# Mutations in a minibinder against holo-[acyl-carrier-protein] synthase

The target is holo-[acyl-carrier-protein] synthase from Nostocales.

Target sequence: MFMEDRLCASSSESSIQIKTGIDIVCIKDIQEMIDAPIGVWLTEREWKDTIALAHETHRLQRLAGKFACKEAILKVLESSISETELVDIEVLHNSSGKPIVFLQGSALSYWMKMAAIHLDVSISHEKDFAVAIAVAMCWKDCKI

Starting binder sequence: MKFDNENAYVVVVPFPVPSDDDGFSYIYSVFEMENGIPIGVRFYDDLDEVLEDNKDYPKIIILR

Backbone model:
Amino acid sequence: MFMEDRLCASSSESSIQIKTGIDIVCIKDIQEMIDAPIGVWLTEREWKDTIALAHETHRLQRLAGKFACKEAILKVLESSISETELVDIEVLHNSSGKPIVFLQGSALSYWMKMAAIHLDVSISHEKDFAVAIAVAMCWKDCKI
Amino acid sequence: MKFDNENAYVVVVPFPVPSDDDGFSYIYSVFEMENGIPIGVRFYDDLDEVLEDNKDYPKIIILR
């Protein structure tokens, strides 16, 4: 019903298009962003997931990865932090360490306006930087 | 948490993608629903992971 109407069922000869976003974050800059981050750019779950790591270096890398991922997703959504709250893009990980993305609130609203099928992300870090890519599959001919 | 709202359920939307071995595999968008309204979406590439992550929901609807 609502979801079927919004997803624009593939009963026609619709084609797939790809939307991408990428962002790179200097890990040292995260130090200035972790003074009271909950409710500003991190959810309570994201913070809990981060502080479970034993080493500060790993915590900073994890946080930089989350921030880069959220920024990359904003580019896929064709949105900005003025239109989509970063807490509405939640980046957690499963037991194997793979990032799992949850979109809610304002982020979900932007996603639902797209003829979107799926979102996938990848996060990597090297000593000084974290990088994230976001890739969405969308129907080319469908609008809401 | 998920037990706190008996009107909560998830809708699993599979999408076929080509596979090397047997033609197709699936990726999944999982919509969190409350009172018929989506309130969130999550993304997976493994149905077992979908089912495990959402096993505490009173209802799981898998489309197509």

Every structure and effect reported here rests on computational prediction, not measurement.

1. For E34D, predicted binding to the target is higher. This position on the binder's second strand makes no lasting target contact as either glutamate or the shorter aspartate, so the contacts do not explain the gain. The variant becomes the parent, the design on which further mutations are made.

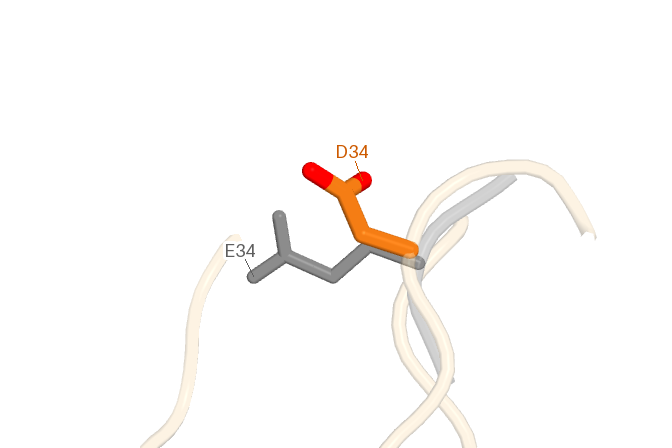
E34D, with the old side chain gray and the new one orange; target residues, blue in close-ups, are too distant to appear here. Here and below, any dashes link polar atoms that lie close in one sampled model; only those that persist from model to model count as bonds in the text.

2. The F31V+E49H variant is predicted to bind far less strongly than the parent. In the parent, F31 on strand 2 rests against target M3, and E49 on helix 1 hydrogen-bonds to target N94. The variant cannot be placed reliably on the target, and this pairing cannot separate the loss of the ring from that of the carboxylate.

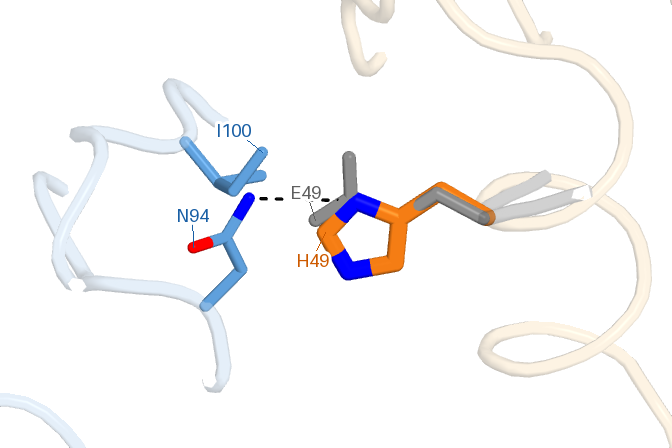
E49H beside target N94 and I100.

3. The model suggests that D22P leaves affinity lower than before. Neither residue at this loop position holds a contact with the target. Proline may restrict the loop unfavorably, but the interface offers no explanation.

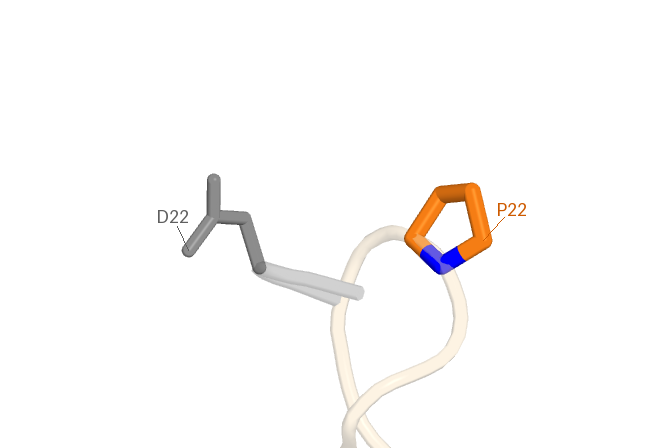
D22P, with the old binder laid onto the new pose and no target residue in range.

4. Prediction places Y44H far below the parent. Y44, on strand 3, lies against target I100, whereas histidine only grazes target I100 and H118. The smaller, more polar ring probably covers the hydrophobic isoleucine less well.

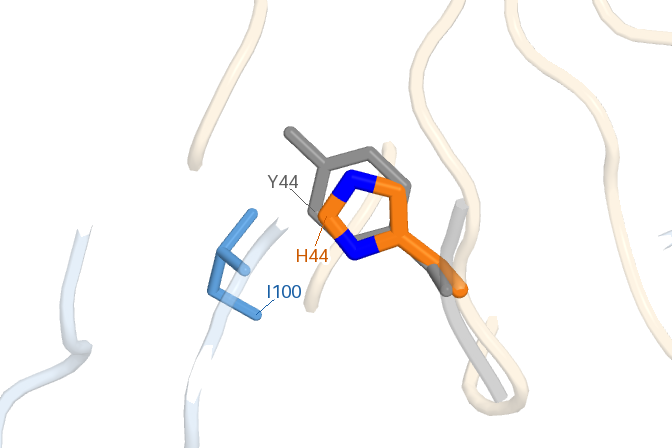
Y44H next to target I100.

5. If the binder acquires V13E, the complex is expected to be much less stable. V13, on strand 1, only brushes target M3, yet with glutamate no dependable binding arrangement emerges. A charge may be poorly tolerated near that methionine, or the strand may need valine's preference for sheet structure.

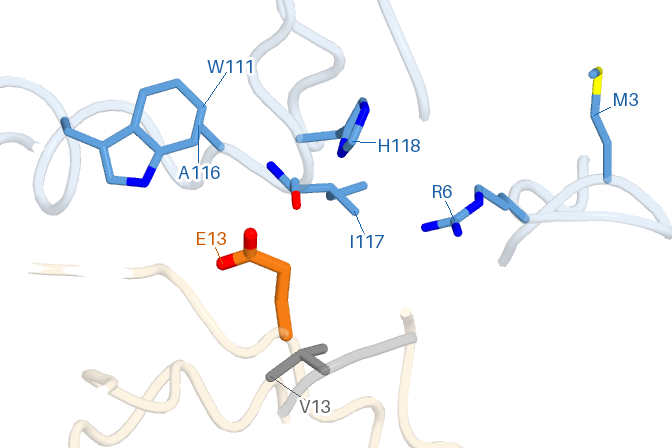
V13E among target M3, R6, W111, A116, I117 and H118.

6. For S29Y, predicted binding is much lower. S29, on strand 2, hydrogen-bonds to the backbone of target I117, and the tyrosine variant has no well-defined position on the target. A serine that reaches the opposing backbone probably leaves too little room for an aromatic ring.

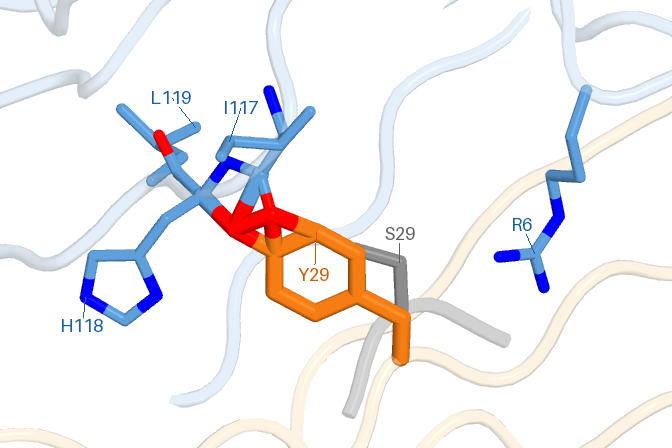
S29Y with target R6, I117, H118 and L119.

7. The F31Y+I39V variant is predicted to bind more strongly than the parent. Where F31 leaned on target M3, Y31 offers a hydroxyl that hydrogen-bonds to target W111. Position 39, on strand 3, skims target L103, Q104, G105 and L108 with either side chain. Elsewhere, binder S29 gains a hydrogen bond to target H118, while binder V41 and F43 gain packing against target W111 and V101, respectively. The tyrosine's bond is a plausible cause, though neither mutation is isolated. Both are carried forward.

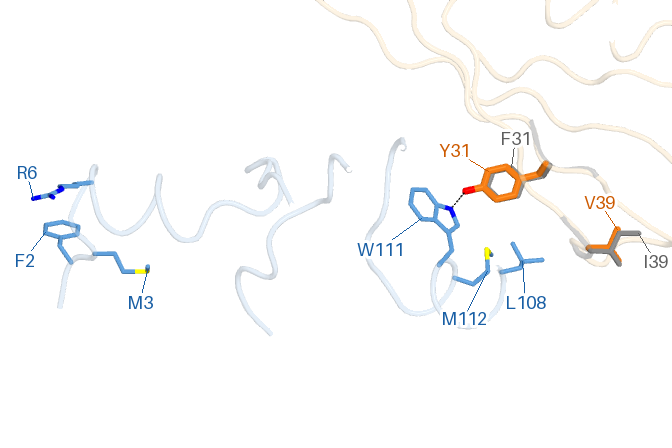
F31Y+I39V with target F2, M3, R6, L108, W111 and M112.

8. Modelled affinity after F43A is far lower than before. F43, on strand 3, sits among target V101, L103, W111, H118 and L119, and with alanine no reliable complex is found. A methyl group presumably leaves this largely hydrophobic pocket unfilled.

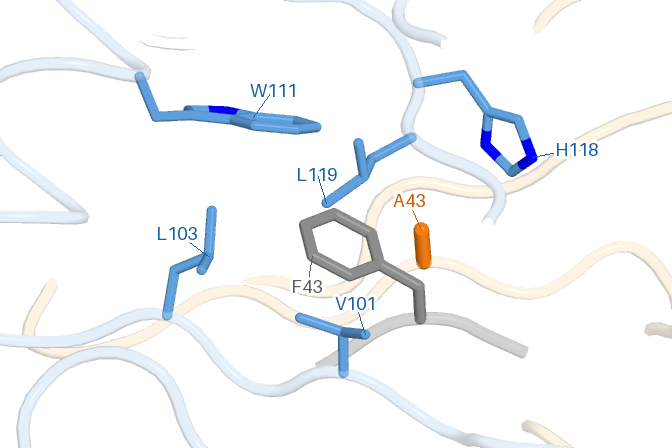
F43A amid target V101, L103, W111, H118 and L119.

9. The computed ranking puts I27V above the parent. Both side chains, on strand 2, pack against target H118. Valine keeps the branching with one carbon fewer and may fit more easily, though the unchanged contact does not show why. I27V joins the parent.

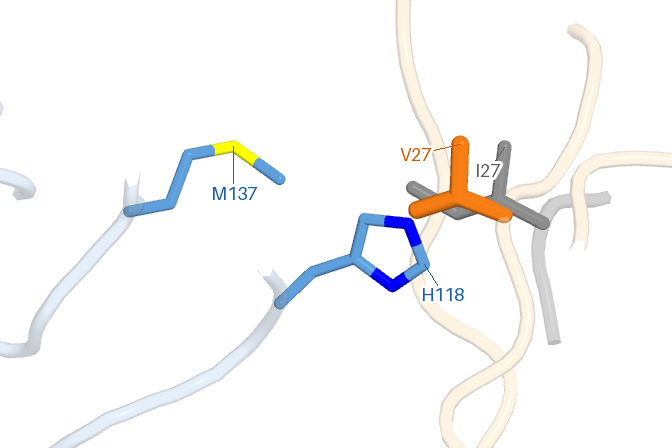
I27V near target H118 and M137.

10. With G36A, the complex is expected to be less stable. This loop position has no persistent target contact before or after, but binder R42 loses its packing against target I100. The loop may need a backbone shape that glycine adopts more readily.

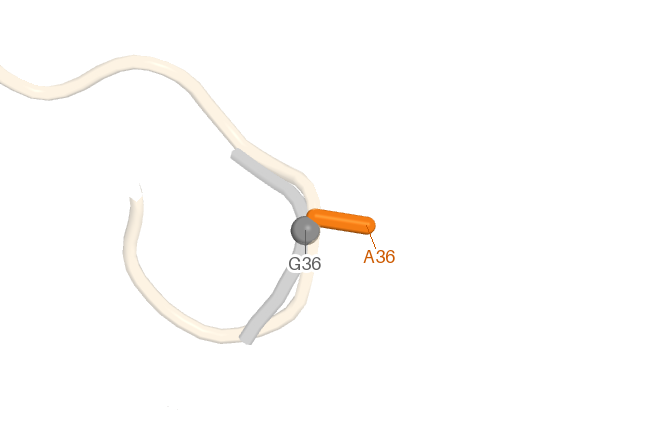
G36A, with no target residue near enough to draw.

11. For S29Q+V41I, predicted binding is far lower. Q29 keeps the bond to the target's I117 backbone but trades target H118 for W111 as its other partner. I41, on strand 3, retains valine's backbone bond to target L103 and its packing with target L103, L108 and W111. Binder Y31 loses its bond to W111, and binder M33 parts from target F2. Glutamine may be competing with Y31, although added bulk at 41 could also contribute.

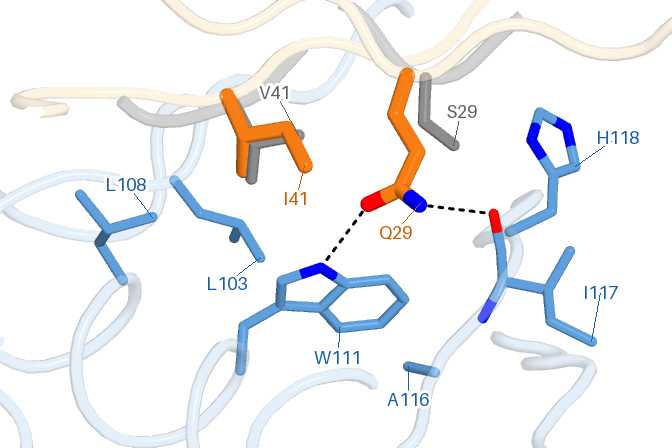
S29Q+V41I with target L103, L108, W111, A116, I117 and H118.

12. The P38M+F43W variant is predicted to bind much less strongly than the parent. On strand 3, P38 meets target F2, while F43 fills its pocket and pairs its backbone with target V101. The variant yields no trustworthy placement. Tryptophan may be too large, or proline's shape may matter; the two effects are not separated.

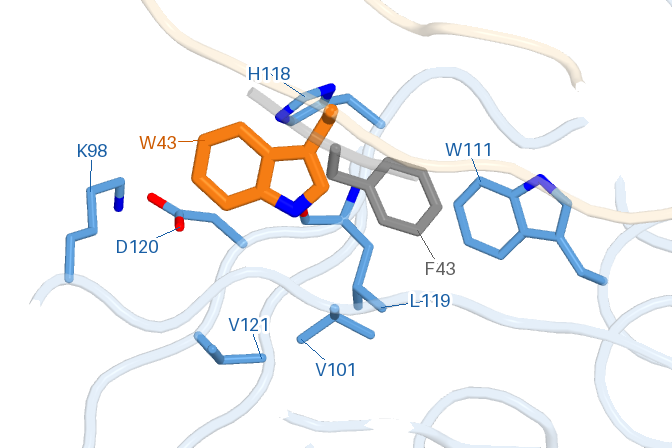
F43W, with the variant laid onto the earlier design's pose, among target residues including V101, W111, H118 and L119.

13. The model suggests that G40Y lowers affinity. G40, on strand 3, makes only glancing contacts, whereas tyrosine hydrogen-bonds to target R45 and E90 and lies against target F102 and Q104. However, binder E32 loses its contact with F102, and binder R42 moves off target I100 and away from the like-charged target R45. The ring seems to disturb its neighbors more than its new bonds repay.

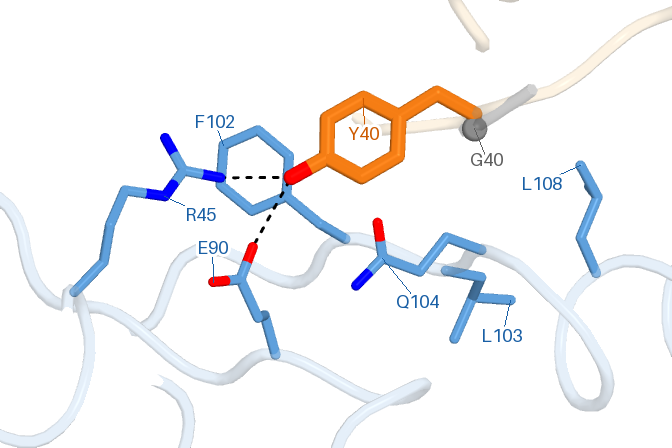
G40Y with target R45, E90, F102, L103, Q104 and L108.

14. Prediction ranks Y31M far below the parent. Y31 both packs against target M3 and hydrogen-bonds to target W111, while methionine merely brushes target L108 and M112. Binder P38 and R42 also lose their packing with target F2 and I100. A flexible chain appears to replace neither the ring nor its hydroxyl.

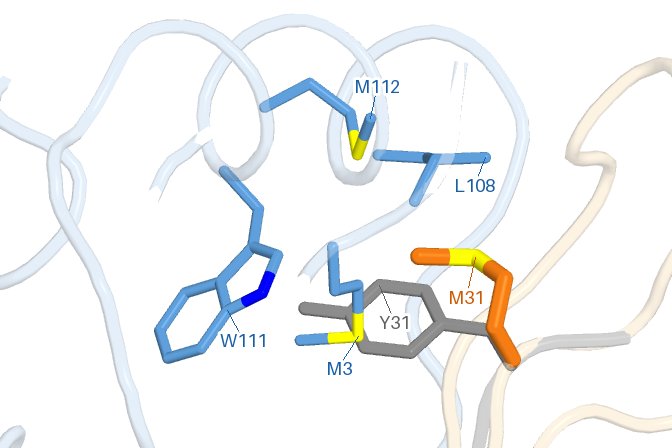
Y31M beside target M3, L108, W111 and M112.

15. If the binder takes on F15K+R64Y, the complex is expected to be far less stable. F15, on strand 1, covers target I16, I117, M137 and W139, of which lysine keeps only I117. Position 64, at the binder's C-terminus, has no settled contact either way. A charged chain on a hydrophobic patch is a likely cost, though this variant alone cannot assign the loss.

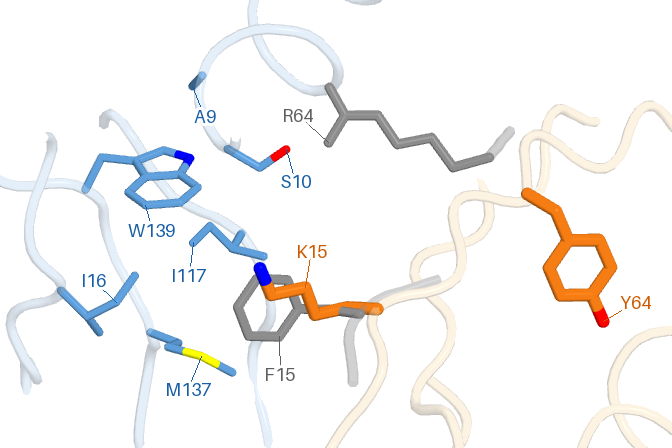
F15K+R64Y with target A9, S10, I16, I117, M137 and W139.

16. For E49H alone, predicted binding is lower. Histidine gives up glutamate's hydrogen bond and packing with target N94, and binder R42 loses target I100. The carboxylate seems the better partner for the asparagine amide. The steeper fall in variant 2 hints that F31V also hurt, although the parent there was different.

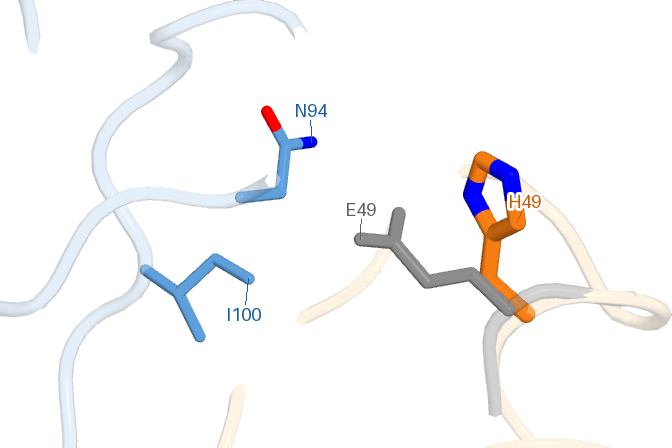
E49H with target N94 and I100.

17. The R64Y variant is predicted to bind less strongly than the parent. Neither terminal residue engages the target consistently, yet binder E32 loses target F102, and binder M33 and P38 lose target F2, for no evident reason. The drop is smaller than in variant 15, suggesting that F15K added a cost of its own.

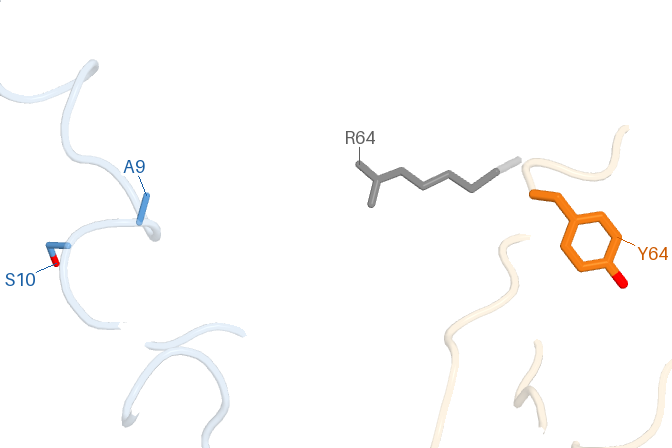
R64Y near target A9 and S10.

18. Modelled affinity after Y28Q is lower than before. Both residues, on strand 2, only graze target H118. The same contacts with target F102 and F2 disappear as in variant 17, and binder D45 comes close to the like-charged target D120. The tyrosine may help indirectly by supporting the binder's sheet.

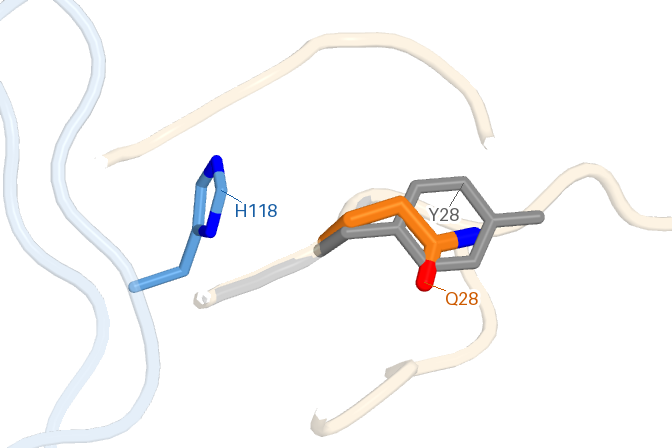
Y28Q next to target H118.

19. The computed ranking puts V27I+Y31F, which restores two starting residues, far below the parent. I27 still rests on target H118, but F31 loses the bond to target W111 and the packing with target M3, only skimming target M112. Binder P38 and V41 lose target F2 and W111, respectively. This fits a role for the tyrosine hydroxyl, though variant 9 suggests that I27 shares the cost.

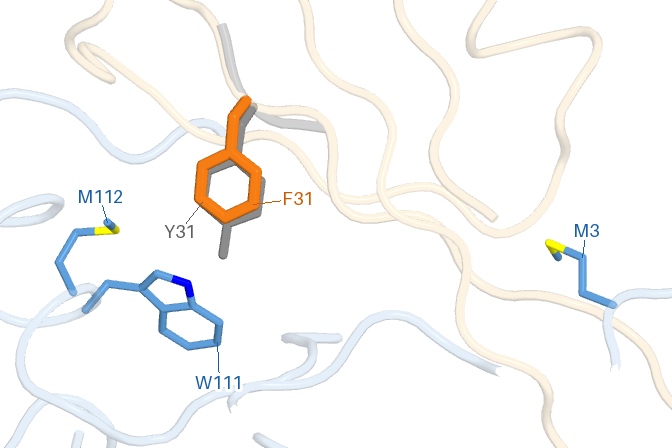
Y31F with target M3, W111 and M112.

The best design overall is variant 9, which carries I27V+F31Y+E34D+I39V. It is predicted to bind far better than the starting design, and its interface is modelled with confidence.

Final binder sequence: MKFDNENAYVVVVPFPVPSDDDGFSYVYSVYEMDNGIPVGVRFYDDLDEVLEDNKDYPKIIILR

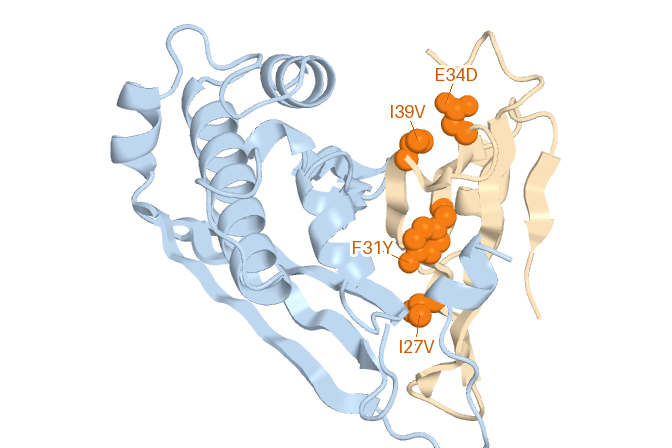
The final complex, with the target pale blue, the binder pale orange and the side chains that differ from the start as orange spheres.

For this target, the predictions favor a binder whose third strand pairs, through the backbones of V41 and F43, with target L103 and V101. They favor aromatic residues on the hydrophobic surfaces: phenylalanine at 43 in the pocket around target W111 and L119, tyrosine at 44 over target I100, and probably phenylalanine at 15 against target I117, M137 and W139. The preferred polar partners are tyrosine at 31 for target W111, a small serine at 29 for target I117 and H118, and glutamate at 49 for target N94. Valine is preferred to isoleucine at binder position 27, and aspartate to glutamate at 34, for reasons the contacts leave open.

The predictions disfavor removing or shrinking those aromatic rings, putting glutamate at binder position 13, and adding bulk at 29 or 40, even where it brings new hydrogen bonds. They also favor keeping binder D22, Y28, G36 and R64, since the replacement tried at each lowers predicted binding despite little or no direct contact with the target.